Side-chain edits in a minibinder against ATP synthase subunit delta

The starting design was a helical minibinder of 63 residues, modelled against ATP synthase subunit delta from Apilactobacillus.

Target sequence: MLDKITFAKRYSKALYEVLEEQNQVESGLSELLSIKQVFDDNSSLSRVLTDVSFPEDKKESLIKPLIDNSDVEYVKNLLKVLLGSNKMDEFTLIVEEFEHSYNEKHKIVHADALSVVPLSDEQKQKLTDVFKARVGANEVILNNKVDQSLIGGVILKSSNVIFDGSVKTKINNIKKLLLS

Starting binder sequence: DKKEEKKAKKLIKEIKKAAKKDDESLTKVLKKIAGKGFSLKDLAKLIAVAAEAWEALYKKKKQ

This is the structural model for those sequences.
């Protein structure tokens, strides 16, 4: 809860600083995100690794292949620390805090683009360029999601900003004018 | 690619078979996986299969 967020922020800050000194921030982030996605997609993994009734030698056998095949020492250390302290359920939060720090420093914005049909590569690039300028980002990473409930147009969402250019919103704005 | 996908599917079968046999067999398969040059993402996916198999076995034993 609050203590877990404080721990995750503190650990991620320290991890970021040491990886930066080693010029391994990008490689470390790549490894962390690859592992996080599997934890996100497979709840059994986190559940087994934090279950006190599950033998410790088996937990070690599960995580050791990841440790042995990591190229980033401090990622290995993170996995060892979390396993040994029975805090593997905090791994995802630590990675999220680490990624947030990376994106803030490099002005990278992740945005979802909701559209009725899949956007072409050309449409994605145009939206990326417009949104990048609008929010002052160095880079925008679009994830196009199809939403068939839209009549047309596009909704762009980031963590703090929504740009709604959908036909549905334009119709609602006309309705508000007519009722005033 | 398709070749890596076939290797992963074969290892998934080995993991499930070893999990039904005994804990030592599953541990040996996990060590074998570590030596095969899988990406961290694919390796984590295989580990998740092992975790699911062990959870199912321990759930039955707990009654």
């Amino acid at each position: 809860m609050l203590d877990k967020i404080t721990f995750a922020k503190r650990y991620s800050k320290a991890l970021y600083e040491v990886l930066e000194e080693q010029n391994q921030v990008e490689s470390g982030l790549s490894e962390l995100l690859s592992i996080k996605q599997v934890f996100d997609d497979n709840s059994s993994l986190s559940r087994v690794l934090t279950d006190v009734s599950f033998p410790e030698d088996k937990k070690e056998s599960l995580i050791k292949p990841l440790i042995d095949n990591s190229d980033v020492e401090y990622v290995k250390n993170l996995l060892k620390v979390l396993l040994g302290s029975n805090k593997m359920d905090e791994f995802t939060l630590i990675v999220e805090e680490f990624e947030h720090s990376y994106n803030e420093k490099h002005k990278i914005v992740h945005a979802d683009a909701l559209s009725v049909v899949p956007l072409s590569d050309e449409q994605k690039q145009k939206l990326t360029d417009v949104f990048k300028a609008r929010v002052g980002a160095n880079e925008v990473i679009l994830n196009n999601k199809v939403d068939q409930s839209l009549i047309g147009g596009v909704i762009l969402k980031s963590s703090n900003v929504i740009f709604d250019g959908s036909v549905k919103t334009k119709i609602n704005n006309i309705k508000k004018l007519l009722l005033s | 690619d398709k070749k890596e996908e076939k290797k992963a599917k074969k290892l998934i079968k080995e993991i499930k078979k070893a999990a039904k046999k005994d804990d030592e067999s599953l541990t040996k398969v996990l060590k074998k996986i570590a030596g095969k040059g899988f990406s961290l993402k694919d390796l984590a996916k295989l580990i998740a299969v092992a975790a699911e198999a062990w959870e199912a076995l321990y759930k039955k034993k707990k009654q």

The binder's third helix formed most of the interface. Its L40 and L43 lay by target N69, and A44, I47 and A51 met a hydrophobic surface comprising target V38, L45, V48, L62, P65 and L66. Further along, binder W54 and Y58 reached target F54, while D23 and L30 on the second helix met target K58 and L62, respectively.

All structures and binding changes came from computational prediction, not from experiment. Each design was made from and compared with the baseline, the best design up to that point. Edited positions belong to the binder, and edits were carried forward only where stated.

Design 1 combined L to K at position 30, L to M at position 40, L to F at position 43 and E to F at position 55. It scored far below the baseline and could not be placed reliably on the target. Lysine put a charge where leucine had covered target L62, and phenylalanine could not reproduce the bonds from E55 to target S44 and R47. Either may have contributed.

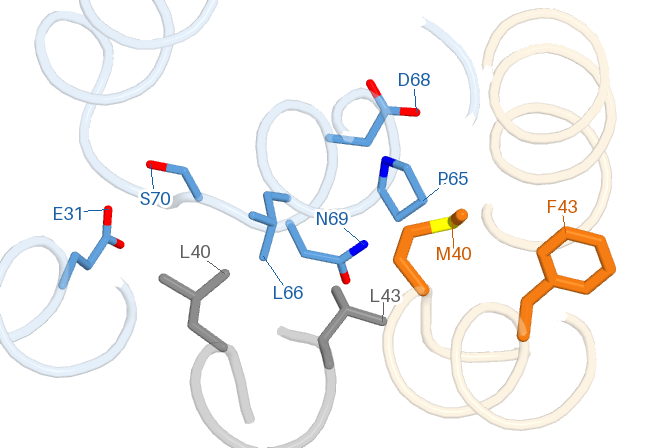
L to M at position 40 and L to F at position 43, laid onto the baseline pose near target E31, L66 and N69, with old side chains gray, new ones orange and target residues blue. These views use one predicted model apiece and draw its polar contacts as dashes; some don't hold up in repeat predictions, and the text doesn't count them.

Design 2, with A to S at position 44 and K to L at position 62, was predicted to bind more weakly. Its pose was uncertain. A44 had rested against target V38, whereas K62 only grazed target S53, so a hydroxyl beside a nonpolar surface was the likelier, though unproven, cause.

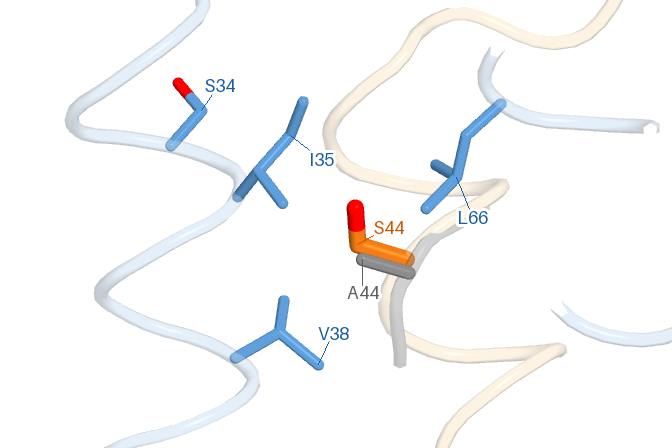
A to S at position 44, with target I35, V38 and L66.

In design 3, L to S at position 43 and A to Y at position 44 made the modelled interaction much weaker, leaving no dependable pose. Serine offered little to replace leucine's packing on target N69, and tyrosine may have been too large for the space beside target V38.

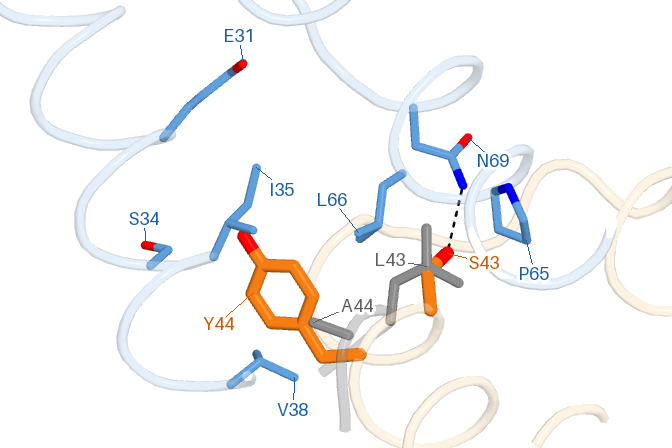
L to S at position 43 and A to Y at position 44, with target V38 and N69.

The sole edit in design 4, I to T at position 47, was predicted to be deleterious. I47 had nestled among target L62, P65 and L66. No reliable pose emerged, but the smaller, more polar threonine probably covered this hydrophobic patch less well.

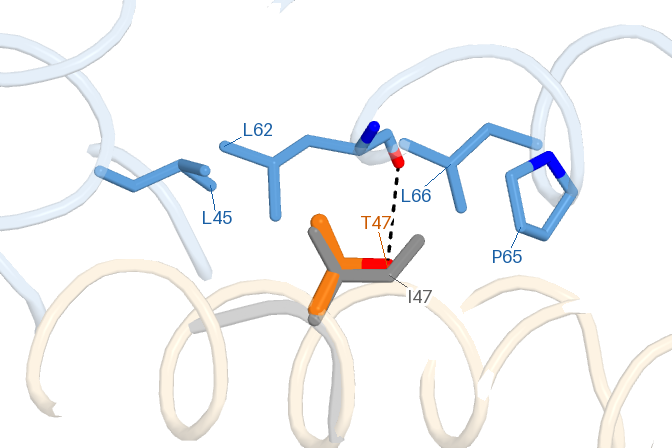
I to T at position 47, with target L62, P65 and L66.

Design 5 carried A to S at position 34, K to L at position 41, A to P at position 44 and K to L at position 45. It scored far below the baseline, with its placement unresolved. A34 had touched target P65, K41 had hydrogen-bonded to target Q37, and A44 and K45 had lain against target V38. Proline lacks a backbone amide hydrogen and may have distorted the third helix, although its effect was not isolated.

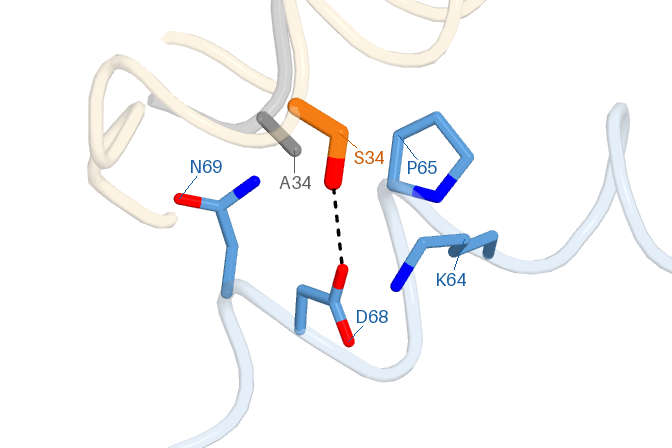
A to S at position 34, with target P65 and N69.

Design 6 introduced I to H at position 47, A to L at position 50, E to D at position 52 and Y to K at position 58. Predicted binding was much weaker, and no pose could be trusted. A50 and E52 had been marginal to the interface. Polar histidine facing target L62 and L66, or loss of the tyrosine ring against target F54 and P55, could have been costly.

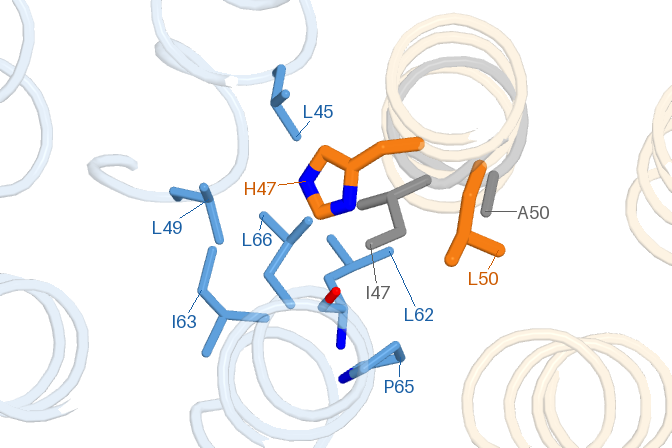
I to H at position 47 and A to L at position 50, laid onto the baseline pose near target L45, L62 and L66.

With A to L at position 34 and W to L at position 54, design 7 scored below the baseline and lacked a well-defined pose. Loop residue A34 had sat against target P65, its backbone bonded to target N69, and W54 had spanned target F54, K58 and L62. Crowding at the loop and reduced coverage at position 54 were both possible explanations.

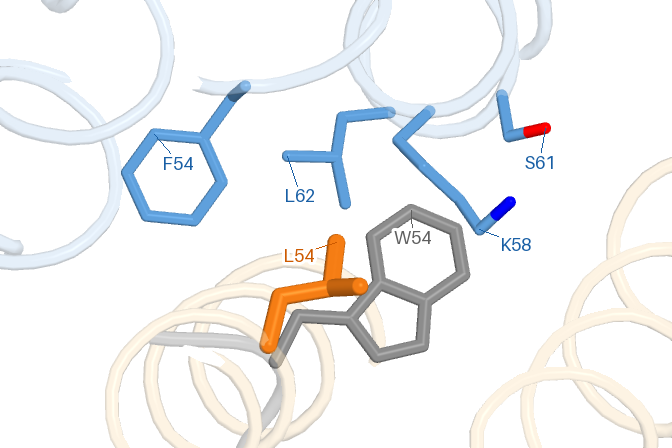
W to L at position 54, with target F54, K58 and L62.

Design 8 paired K to P at position 41 with I to L at position 47, a combination predicted to be neutral. Leucine kept isoleucine's partners and also reached target L45, consistent with the patch accepting either large aliphatic residue. Proline gave up the hydrogen bond to target Q37. Nearby, binder L40 shifted from target E31 and L66 toward S34 and V38, and binder A34 lost its backbone bond.

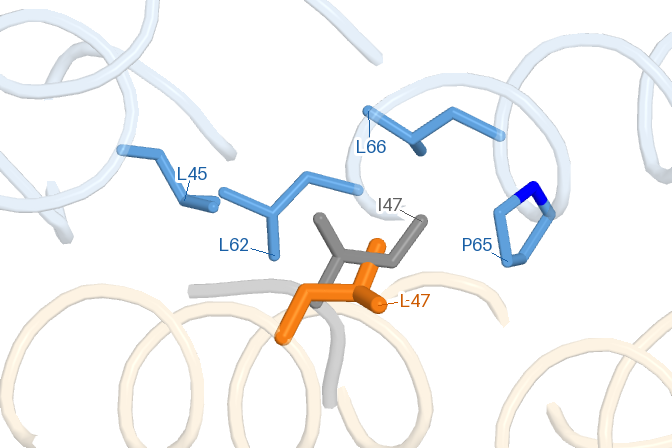
I to L at position 47, with target L45, L62, P65 and L66.

In design 9, D to M at position 23 left the modelled interaction essentially unchanged. The salt bridge to target K58 disappeared, and methionine only brushed that lysine. New contacts elsewhere, including a hydrogen bond from binder Y58 to the backbone of target S53, may have compensated.

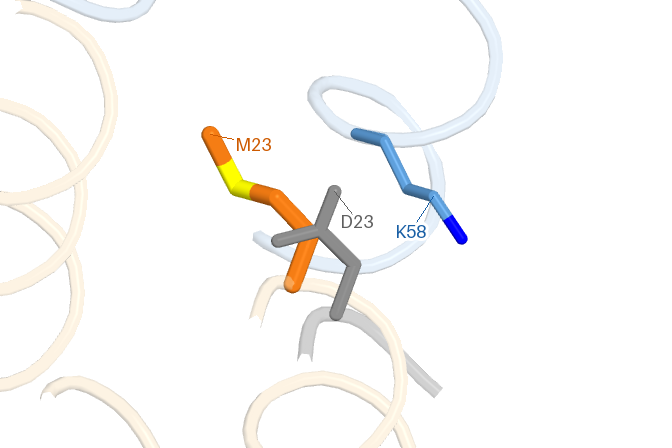
D to M at position 23, with target K58.

Design 10 combined D to M at position 23, F to L at position 38, K to L at position 41 and Y to H at position 58. It was predicted to bind more tightly and became the baseline, with all these edits retained. M23 lay against target K58, and L41 traded the bond to target Q37 for packing on target S34. H58 kept a ring against target F54 while hydrogen-bonding to target S53, a plausible fit for a loop with both aromatic and polar groups. Position 38 made no persistent target contact before or after. The edit at position 23 had been neutral alone, and the others were not separated.

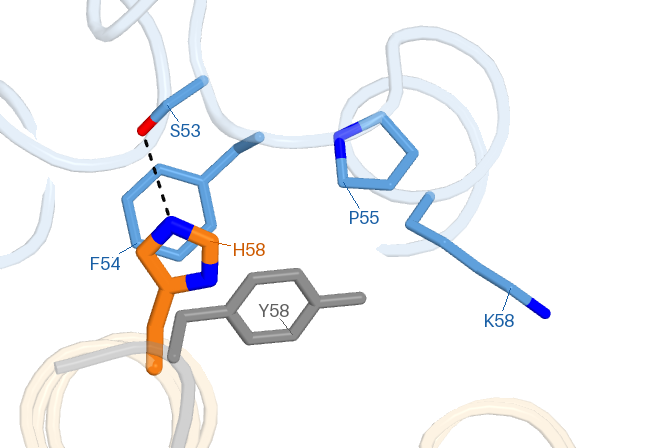
Y to H at position 58, with target S53, F54 and P55.

Design 11 changed only W to Y at position 54 and scored above the baseline, replacing it. Tyrosine gave up tryptophan's contacts with target V48, P55 and K59, but kept F54, K58 and L62 and added a hydrogen bond to target S61. Binder L30 also gained contact with target S61, and binder A51 moved from target V48 to L62. A smaller ring bearing a hydroxyl apparently suited this partly polar site better than broader coverage did.

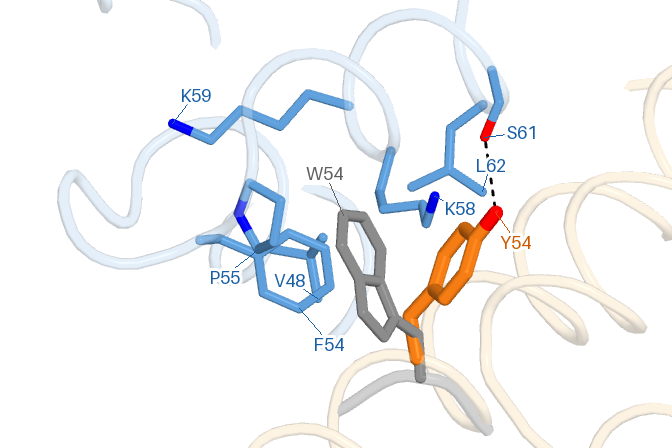
W to Y at position 54, with target F54, K58, S61 and L62.

In design 12, L to D at position 30, L to Y at position 40, I to V at position 47 and E to Y at position 55 were together predicted to be strongly deleterious. The binder had no reliable placement. Possible costs included a charge facing target L62, crowding near target L66 and N69, thinner packing at position 47 and loss of the salt bridge to target R47.

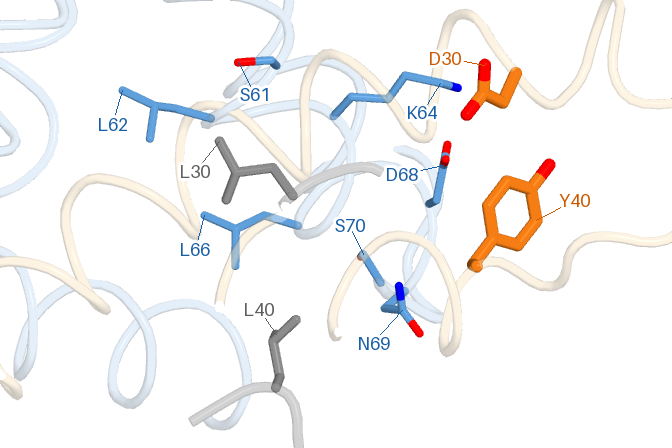
L to D at position 30 and L to Y at position 40, laid onto the baseline pose near target S61, L62, L66 and N69.

Design 13, with L to I at position 40 and Y to L at position 54, scored about level with the baseline. I40 retained leucine's contacts with target E31, I35, L66 and N69. L54 touched only target L62, and a salt bridge between binder E24 and target K58 was lost. A ring at position 54 therefore seemed dispensable here, although I40 may have offset its removal.

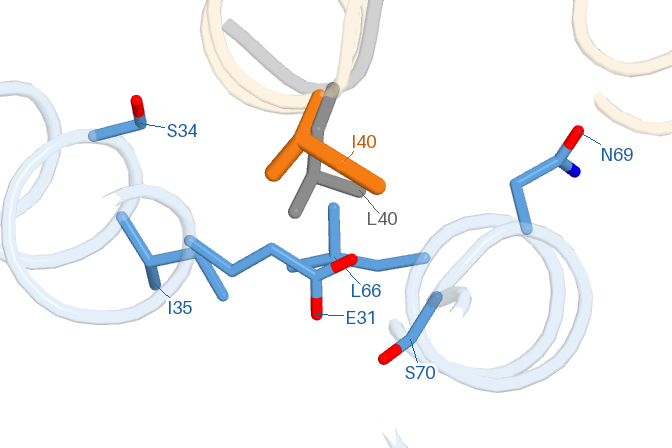
L to I at position 40, with target E31, I35, L66 and N69.

Design 14 changed T to A at position 27, and the modelled interaction became much weaker. Threonine had only skimmed target K58 and S61, while alanine packed against S61. Binder M23, E24 and L30 lost contacts with target F54, K58 and S61, respectively, suggesting a shift of the second helix. The same losses had accompanied the neutral design 13, however, so the contacts did not explain the size of the drop.

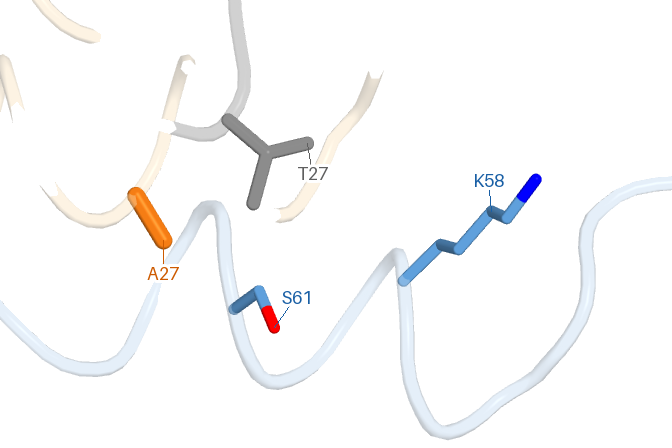
T to A at position 27, with target K58 and S61.

Design 15 comprised E to Y at position 24, I to A at position 47, Y to Q at position 54 and E to Y at position 55. It was predicted to bind far more weakly and yielded no credible pose. The edits removed the glutamates that had paired with target K58 and R47, along with much of the nonpolar surface facing target L62. Their individual costs could not be assigned.

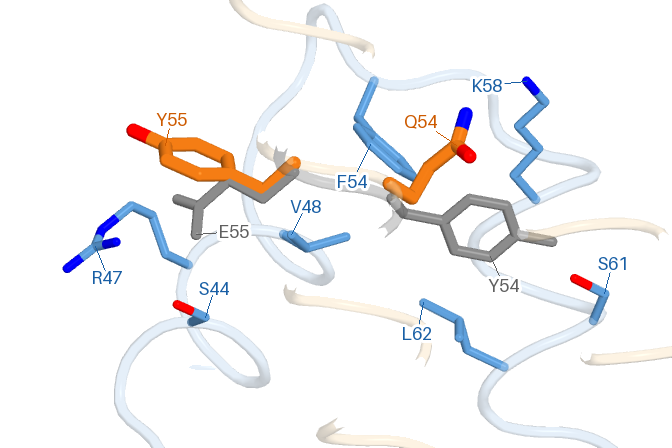
Y to Q at position 54 and E to Y at position 55, with target S44, R47, F54 and S61.

In design 16, L to I at position 40 and L to I at position 43 strengthened the modelled interaction, and both entered the baseline. I43 kept target P65 and N69 and picked up target L66, which I40 relinquished while staying against target E31, I35 and N69. Binder A34 no longer touched target P65. Branching nearer the backbone may have improved the fit without sacrificing hydrophobicity, but neither edit was tried alone.

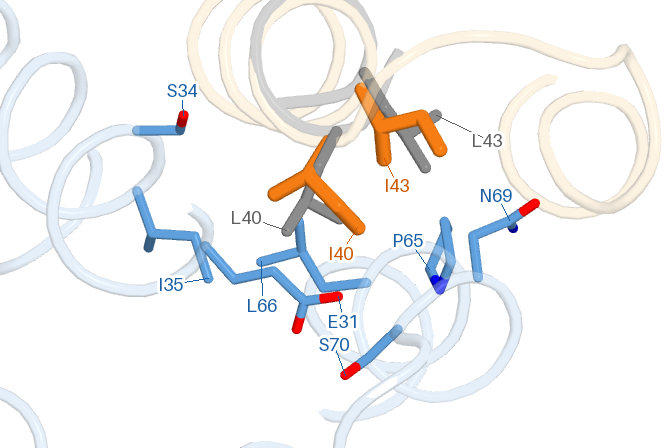
L to I at positions 40 and 43, with target E31, I35, P65, L66 and N69.

Design 17 carried I to L at position 33, E to V at position 52, Y to E at position 54 and K to H at position 62. It scored far below the baseline. Position 33 stayed against target P65, and positions 52 and 62 remained peripheral. E54 formed a salt bridge with target K58 as binder E24 lost its own, and tyrosine's contacts with target F54, S61 and L62 vanished. Because leucine had been tolerated there in design 13, a charge beside nonpolar residues was a likelier cause than loss of the ring alone.

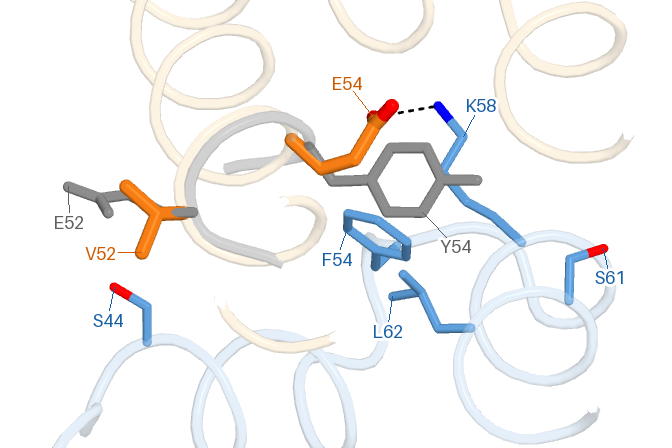
Y to E at position 54 and E to V at position 52, with target S44, F54, K58 and L62.

For design 18, A to M at position 48 and A to I at position 50 gave much weaker predicted binding, with no settled pose. A48 had sat against target N42, and A50 at the edge of target L62. Larger side chains may have prevented the helix from approaching closely.

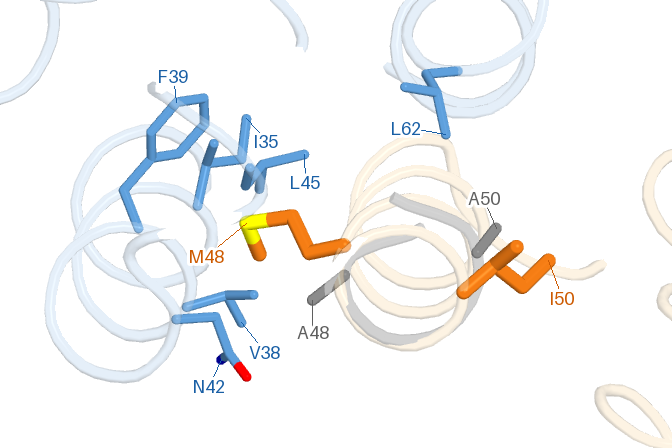
A to M at position 48 and A to I at position 50, laid onto the baseline pose near target V38, N42, L45 and L62.

Design 16 was the best overall, scoring far above the starting design with a confidently predicted interface. It retained the edits of designs 10 and 11 alongside its own.

Final binder sequence: DKKEEKKAKKLIKEIKKAAKKDMESLTKVLKKIAGKGLSILDIAKLIAVAAEAYEALHKKKKQ

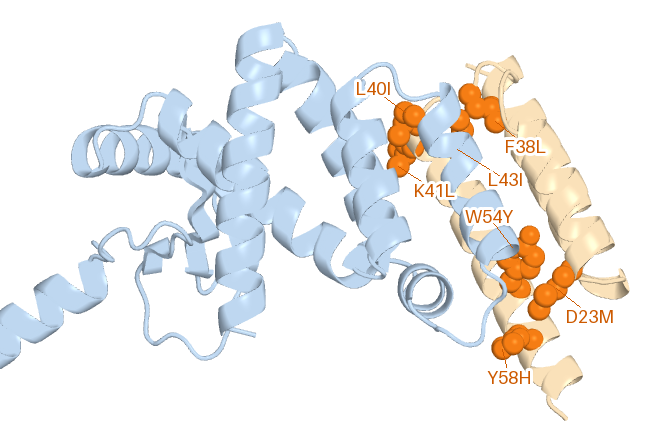
The final complex, with the target pale blue, the binder pale orange and side chains that differ from the start as orange spheres.

Overall, the predictions favored a closely fitting aliphatic face on the binder's third helix. This meant isoleucine at positions 40 and 43 near target I35, L66 and N69, isoleucine or perhaps leucine at 47 against target L62, P65 and L66, and alanines at 44, 48 and 51. Toward the helix's end they favored polar groups with specific partners: tyrosine at 54 for target S61, glutamate at 55 for target S44 and R47, and histidine at 58 for target S53. On the second helix they favored keeping L30 against target L62 and, less obviously, T27, while M23 and E24 met target K58. The single edits to avoid were threonine at 47 and alanine at 27. Evidence from combined edits, which was less certain, also argued against charges at 30 or 54, replacing E55 with an aromatic residue, and enlarging the alanines at 44, 48 or 50.